# Shaping a minibinder for bacterial enoyl-(acyl carrier protein) reductase

How does a small protein hold on to a surface that is part exposed backbone and part grease? That was the problem posed by this site on a bacterial enoyl-(acyl carrier protein) reductase. A strand offered amides and carbonyls for hydrogen bonding, the helices beside it offered mostly nonpolar side chains, and a nearby loop carried negative charge.

Here is the target sequence: MFYLTKAALPYLNRGSSIINTTSRVAYEGDKDVIDYSATKGAIVSFTRSMALSLADKWIRVNAVAPGPSWTPLNVSTYSKEHVATLGTNSPIGRAAQTFEIAPAYVYLAADESMYVTGQVVHVNGGLIRYS

And here is the 76-residue starting minibinder: PRRFVAINAEGGAYVRDGDDPVRSFEGNAELGDAIYEQFRDRVSPDRLVFVFSAQASPAAEERAAALLRRILDRLR

A model of the two together, with the target as the first chain:
């Protein structure tokens, strides 16, 4: 994460946008993925610090925090019972499809979000009661 | 000058140069493909879009960073 961002930084011109991926677990915690949630929490802090550092260069830095979503990894590594209940605890009542997460990245990339920096867009089916 | 969009997504990294297609590195390309499908109508062709993973071993990060530098050096 940090290393890749530093490698790209000399190439980023005015109007560039950096969009990181964190997770709902950065905000909720999750006892079953302590290392993962700590890593995702670090991404939130990194996003904020980089946004402040790069604002005078007109480079925006934001993140997307997905909730439960269908990914090939989730389907291939979880039990049948776990897959059947993924996302059912969200107010929407199901996990997101990948194409439902993508619009947040498009918005943060587009000029319509030029006043948005240092922020996390939560795409989680209503789980925002924890953030 | 070119404007860049850098997207740090789990499981993969993508680079787009203007109208060039989304390019994936190692990892899960499904999110990158979904972003590309929605970008192509919404993002100006003078932007360079790249997506990279925030996860990985140090070795995987080094490979991704080296590939990223090669691509960016070609675009100077």
């Amino acid at each position: 994460m940090f290393y890749l961002t530093k490698a790209a930084l000399p190439y980023l011109n005015r109007g560039s946008s950096i969009i990181n991926t964190t997770s709902r677990v950065a905000y909720e915690g999750d006892k079953d993925v302590i290392d993962y949630s700590a890593t995702k929490g670090a991404i939130v802090s990194f996003t904020r610090s980089m946004a402040l550092s790069l604002a005078d260069k007109w480079i925006r830095v934001n993140a997307v925090a997905p909730g439960p979503s269908w990914t090939p990894l989730n389907v291939s590594t979880y039990s049948k019972e776990h897959v059947a209940t993924l996302g059912t605890n969200s107010p929407i009542g199901r996990a997101a499809q990948t194409f439902e997460i993508a619009p947040a990245y498009v918005y943060l990339a587009a000029d319509e979000s030029m006043y948005v920096t240092g922020q996390v867009v939560h795409v989680n089916g209503g789980l925002i009661r924890y953030s | 000058p070119r404007r860049f969009v850098a997207i740090n997504a789990e499981g993969g990294a993508y680079v787009r140069d203007g109208d060039d297609p989304v390019r994936s590195f190692e990892g899960n390309a499904e999110l990158g493909d979904a972003i590309y499908e929605q970008f192509r109508d919404r993002v100006s062709p003078d932007r360079l879009v790249f997506v990279f993973s925030a996860q990985a071993s140090p070795a995987a990060e080094e490979r991704a960073a080296a590939l990223l530098r090669r691509i960016l050096d070609r675009l100077r």

All the structures and binding effects that follow were computed, and experiments might tell a different story.

In the starting model, the binder's first strand paired with the target strand running from Ser17 to Thr21. The binder's first helix lay against target Ala102 and Tyr105, and its second helix followed the target from Met1 to Tyr11. We will compare each mutant with the parent sequence, meaning the best design up to that point.

## S53T

S53T was predicted to be neutral. Ser53, on the binder's third strand, only grazed target Met1 and Leu4, and threonine made no lasting contact at all. The extra methyl group apparently had nothing to rest against, and the parent sequence stayed as it was.

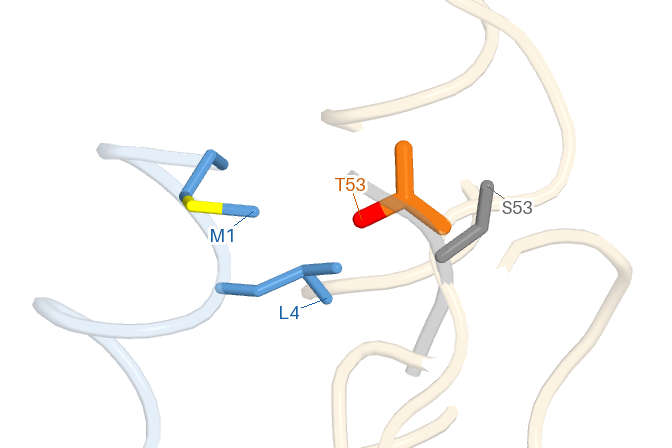
S53T beside target Met1 and Leu4, with the old side chain in gray, the new one in orange and target residues in blue. Dashes in these pictures mark polar contacts in a single prediction; the text follows the consensus of the predictions, so the two can differ.

## F39L

With F39L, predicted affinity was higher. Phe39, in the binder's first helix, had rested on target Val106 and Ala109, and leucine kept both partners. The differences lay elsewhere: binder Arg47, Phe50 and Phe52 picked up target Gly15, Ile18 and Met1, respectively, while binder Ala64 lost target Leu4. A smaller nonpolar side chain may have let the third strand settle closer to the target. F39L was carried forward.

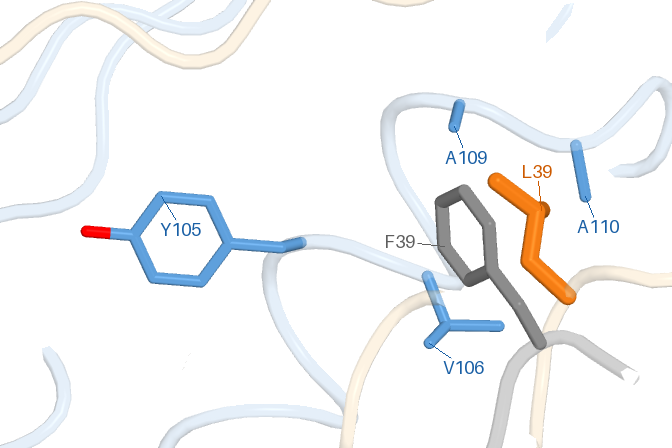
F39L with target Tyr105, Val106, Ala109 and Ala110.

## A65F

A65F left predicted affinity about where it was. In the binder's second helix, Ala65 already touched target Tyr3 and Leu4, and the phenyl ring reached Ala7 as well. Other contacts formed with target Tyr36, but the binder's third strand gave up some packing. Perhaps these changes cancelled out. The parent sequence kept its alanine.

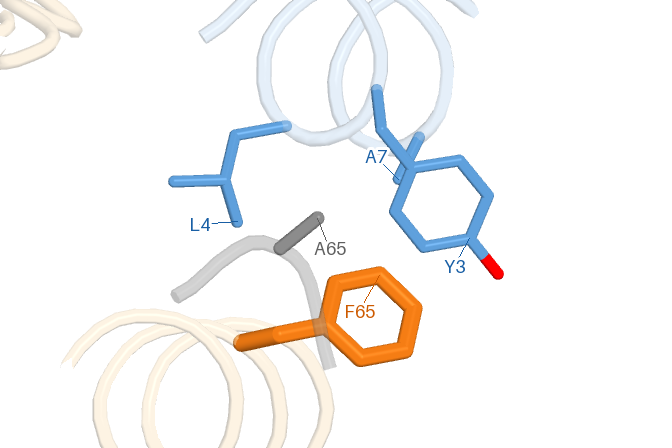
A65F with target Tyr3, Leu4 and Ala7.

## Q38I and D73L

The mutant carrying Q38I and D73L was a poorer predicted binder. Gln38, in the binder's first helix, had lain against target Pro103, and Asp73, in its second, had hydrogen-bonded to target Tyr11. The mutant could not be placed reliably, so we cannot say what the new side chains did. A leucine side chain cannot accept a hydrogen bond, which suggests one cost, but either mutation could have been responsible. Neither was kept.

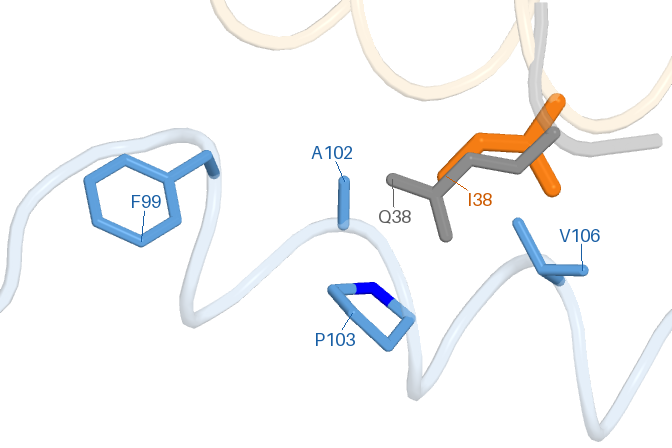
Q38I with target Phe99, Ala102, Pro103 and Val106.

## L31F and L48S

Together, L31F and L48S gave a far higher predicted affinity. In the binder's first helix, Leu31 had touched target Thr98, Ala102 and Tyr105. Phenylalanine kept Thr98 and Tyr105, bringing one aromatic residue against another.

On the binder's third strand, Leu48 had leaned on target Tyr11. Serine instead hydrogen-bonded to that residue's backbone, while its own backbone kept the pairing with target Ser17 and added a bond to Ser16. Binder Arg3 also reached target Tyr11, and binder Arg42 made a backbone bond with target Asp111, although some packing on target Val106 and Ile18 was lost.

The gain could have come from aromatic packing, from a small polar residue suiting the target's loop, or from both. The mutations were never separated, and both entered the parent sequence.

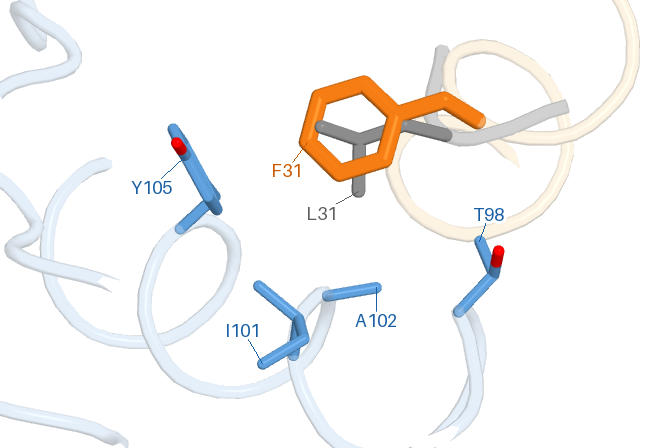
L31F with target Thr98, Ile101, Ala102 and Tyr105.

## V51W

V51W was expected to hurt binding. Val51, on the binder's third strand, sat against target Ile19 and Tyr105. Tryptophan kept Tyr105 and hydrogen-bonded to target Thr21, but let go of Ile19. The binder's first helix shifted its contacts, and its Arg3 lost target Tyr11. The indole was probably too bulky for a space that suited valine, and it was not kept.

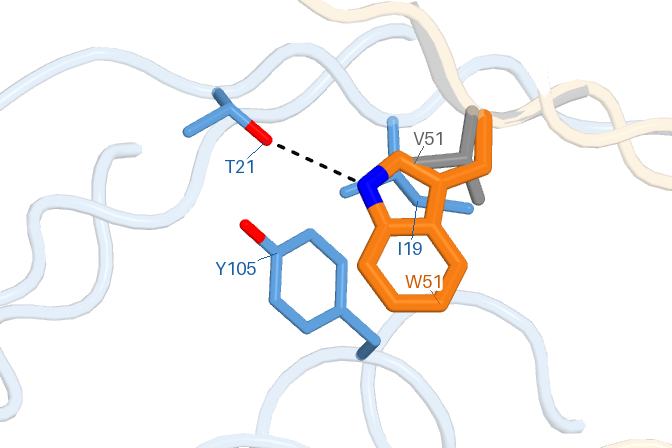
V51W with target Ile19, Thr21 and Tyr105.

## R42M and D46T

The combination of R42M and D46T was predicted to be strongly deleterious. Both lay in the binder loop leading into the third strand. Arg42 had touched target Val106 and Ala110, with a backbone bond to Asp111 and a salt bridge to Glu112; methionine here made only nonpolar contacts. Binder Asp46 had a backbone hydrogen bond to target Asn13, whereas threonine merely brushed Asn13 and Arg14.

The binder also moved, its Phe31 leaving target Tyr105 for Pro66, Ser69 and Thr71. This loop may therefore help position the whole binder, though the pair alone could not tell us which mutation mattered. The parent sequence was unchanged.

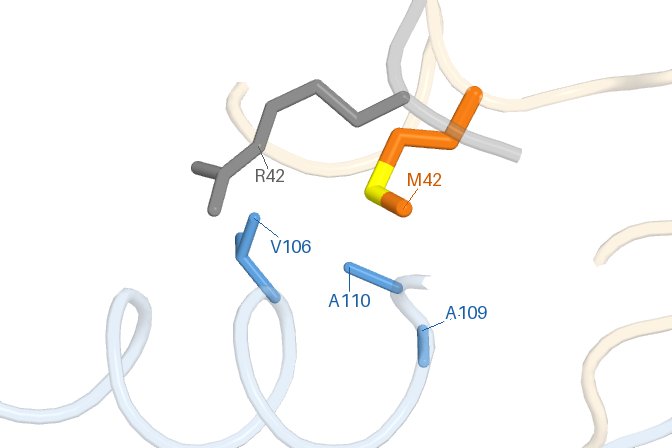
R42M with target Val106, Ala109 and Ala110, the old binder superimposed on the new pose.

## E30D

Predicted affinity hardly moved with E30D. Glu30, in the binder's first helix, rested on target Thr98, and the shorter aspartate scarcely reached it. That contact seemed to be worth little, at least with the charge preserved. Glutamate stayed.

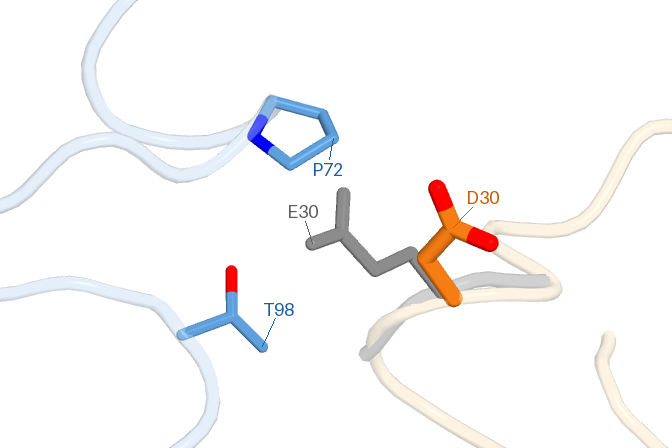
E30D with target Pro72 and Thr98.

## I35L

I35L was expected neither to help nor to hurt. Ile35, in the binder's first helix, covered target Ala102 and Tyr105, and leucine added Val106. Meanwhile, binder Arg3 and Glu30 lost their contacts with target Tyr11 and Thr98. The patch appeared to accept either isomer, and the parent sequence retained isoleucine.

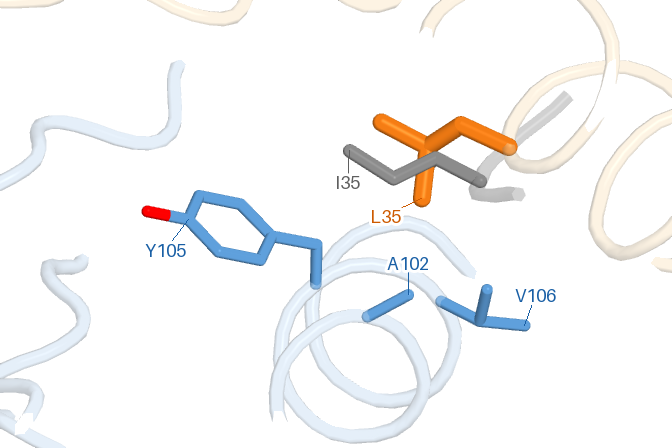
I35L with target Ala102, Tyr105 and Val106.

## R23L and F50L

R23L with F50L made a far poorer predicted binder. Position 23, in a binder loop, had no persistent target contact as either residue. Binder Phe50, however, did two jobs on the third strand: its ring lay on target Ala8 and Leu12, and its backbone paired with target Ser17 and Ile19. Leucine retained only a glancing contact with Leu12. That made F50L the likelier cause, although an effect of R23L on the binder's fold could not be excluded. Both were dropped.

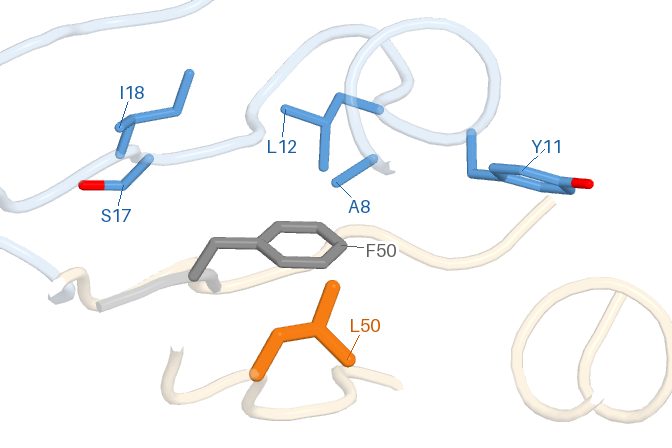
F50L with target Ala8, Tyr11, Leu12, Ser17 and Ile18.

## F50K

With F50K alone, predicted affinity was far lower. No dependable arrangement of the complex emerged, so the lysine's contacts were unknown. Replacing the ring that covered target Ala8 and Leu12 with a charged chain would plausibly cost both the packing and the adjoining strand pairing. Binder Phe50 remained.

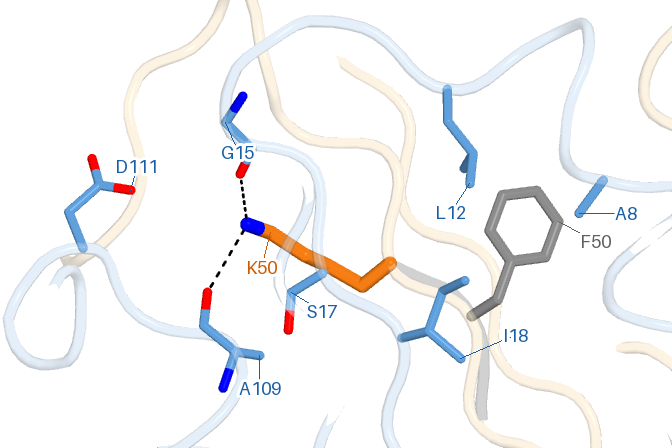
F50K with nearby target residues, including Ala8, Leu12, Ser17 and Ile18.

## R42A

R42A came out as neutral for predicted binding. Alanine in this binder loop gave up the salt bridge to target Glu112 and the contact with Val106, but kept Ala110 and the backbone bond to Asp111. Binder Leu39 now touched target Val106. Notice that a salt bridge disappeared at no evident cost, perhaps because water competes well for such charges. The mutation was not adopted.

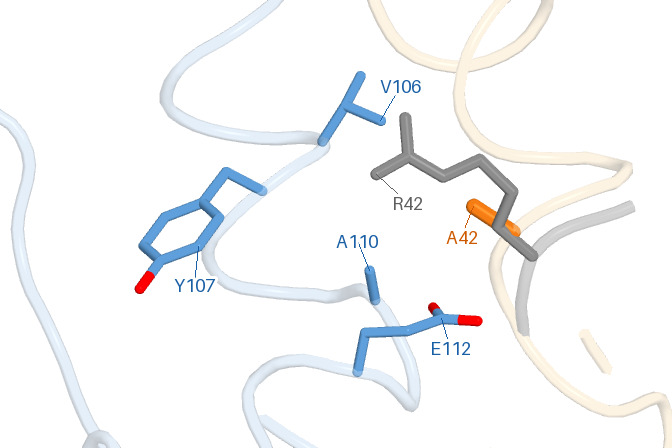
R42A with target Val106, Tyr107, Ala110 and Glu112.

## V43Y and R47T

The V43Y and R47T mutant was about as good a predicted binder as the parent sequence. At binder loop position 43, tyrosine only skimmed target Ala109, Ala110 and Asp111, as valine had. On the binder's third strand, Thr47 kept the contact with target Gly15 but lost arginine's salt bridge to Asp111. Another charge pair thus looked dispensable, unless the two mutations offset each other. Neither was carried forward.

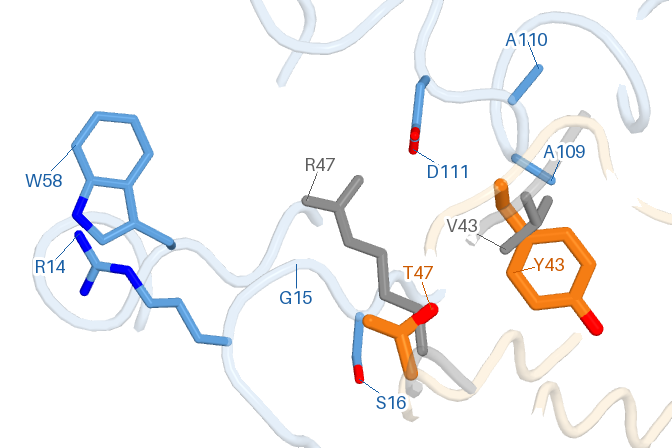
R47T and V43Y with target residues including Gly15, Ala109, Ala110 and Asp111.

## E30L and L68F

E30L and L68F together were predicted to be deleterious. In the binder's first helix, Leu30 lost glutamate's contact with target Thr98. In the second, Phe68 kept leucine's partners, target Leu4 and Ala7, and added Ala8. But binder Ile7 lost target Leu4, and binder Phe52 lost target Ala8, so the new ring may have displaced its neighbours. A leucine left facing water could also have contributed. Both mutations were set aside.

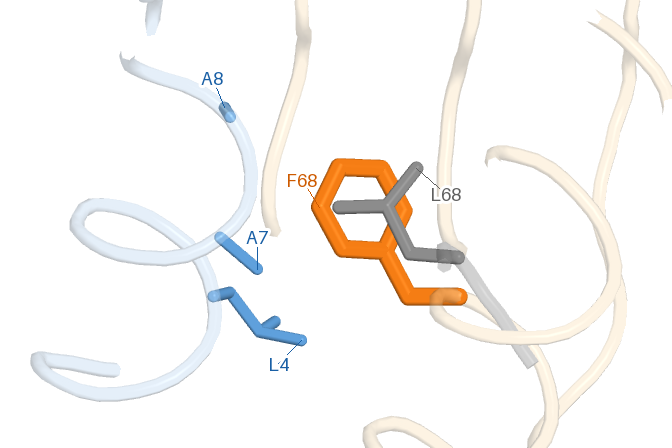
L68F with target Leu4, Ala7 and Ala8.

## V51P

V51P was expected to hurt binding severely. Binder Val51 had fitted against target Ile19 and Tyr105, and the mutant gave no trustworthy model of the complex. Proline lacks an amide hydrogen and restricts the backbone, so it probably distorted the third strand just where it ran alongside the target. Valine stayed.

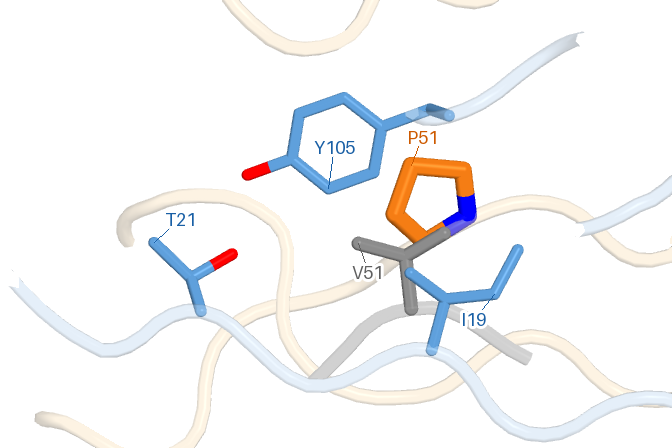
V51P with target Ile19, Thr21 and Tyr105.

## R42M

On its own, R42M was predicted to be beneficial. Methionine in the binder loop lost the salt bridge to target Glu112 but preserved the packing on Val106 and Ala110 and the backbone bond to Asp111. Since alanine had been neutral, removing the charge seemed insufficient; a long, uncharged side chain may suit this nonpolar patch best. The earlier loss with R42M and D46T now pointed to D46T, alone or in combination. R42M joined the parent sequence.

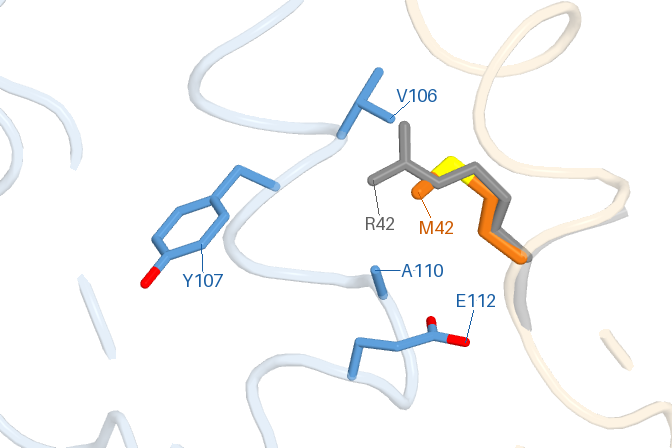
R42M with target Val106, Tyr107, Ala110 and Glu112.

## The resulting binder

The best design in the series carried L31F, F39L, R42M and L48S. It was a far better predicted binder than the start, and its interface was modelled with confidence.

Here is its sequence: PRRFVAINAEGGAYVRDGDDPVRSFEGNAEFGDAIYEQLRDMVSPDRSVFVFSAQASPAAEERAAALLRRILDRLR

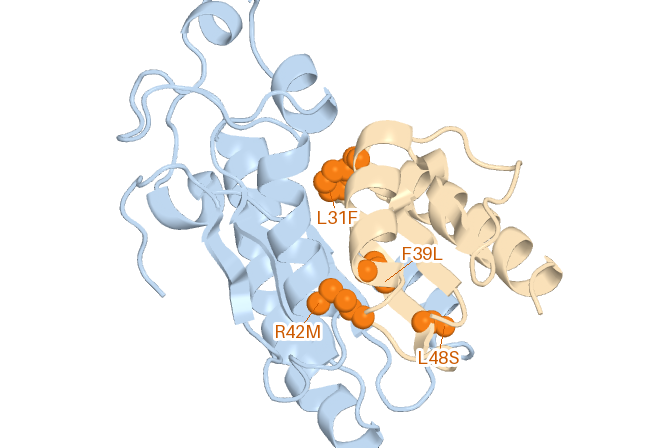
The whole final complex, with the target in pale blue, the binder in pale orange and side chains that differ from the start as orange spheres.

## What this target wants

So what should you take away? The predictions favor a binder strand paired with target Ser17, Ile19 and Thr21, with well-fitted nonpolar side chains on both faces. Here, binder Phe50 covered target Ala8 and Leu12, compact Val51 met target Ile19 and Tyr105, and binder Phe52 extended the pairing.

Around that strand, they favor aromatic Phe31 together with small, polar Ser48 on the binder, along with leucine at 39, methionine at 42 and either isoleucine or leucine at 35. Binder Asp46 and Asp73 seem worth keeping, although each was changed only alongside another residue. Salt bridges to target Asp111 and Glu112 appeared optional.

The predictions argue against lysine, and probably leucine, at binder position 50, and against tryptophan or proline at 51. Nor do they reward bulk for its own sake: mutants with larger rings at binder positions 43, 65 or 68 brought no gain in predicted affinity.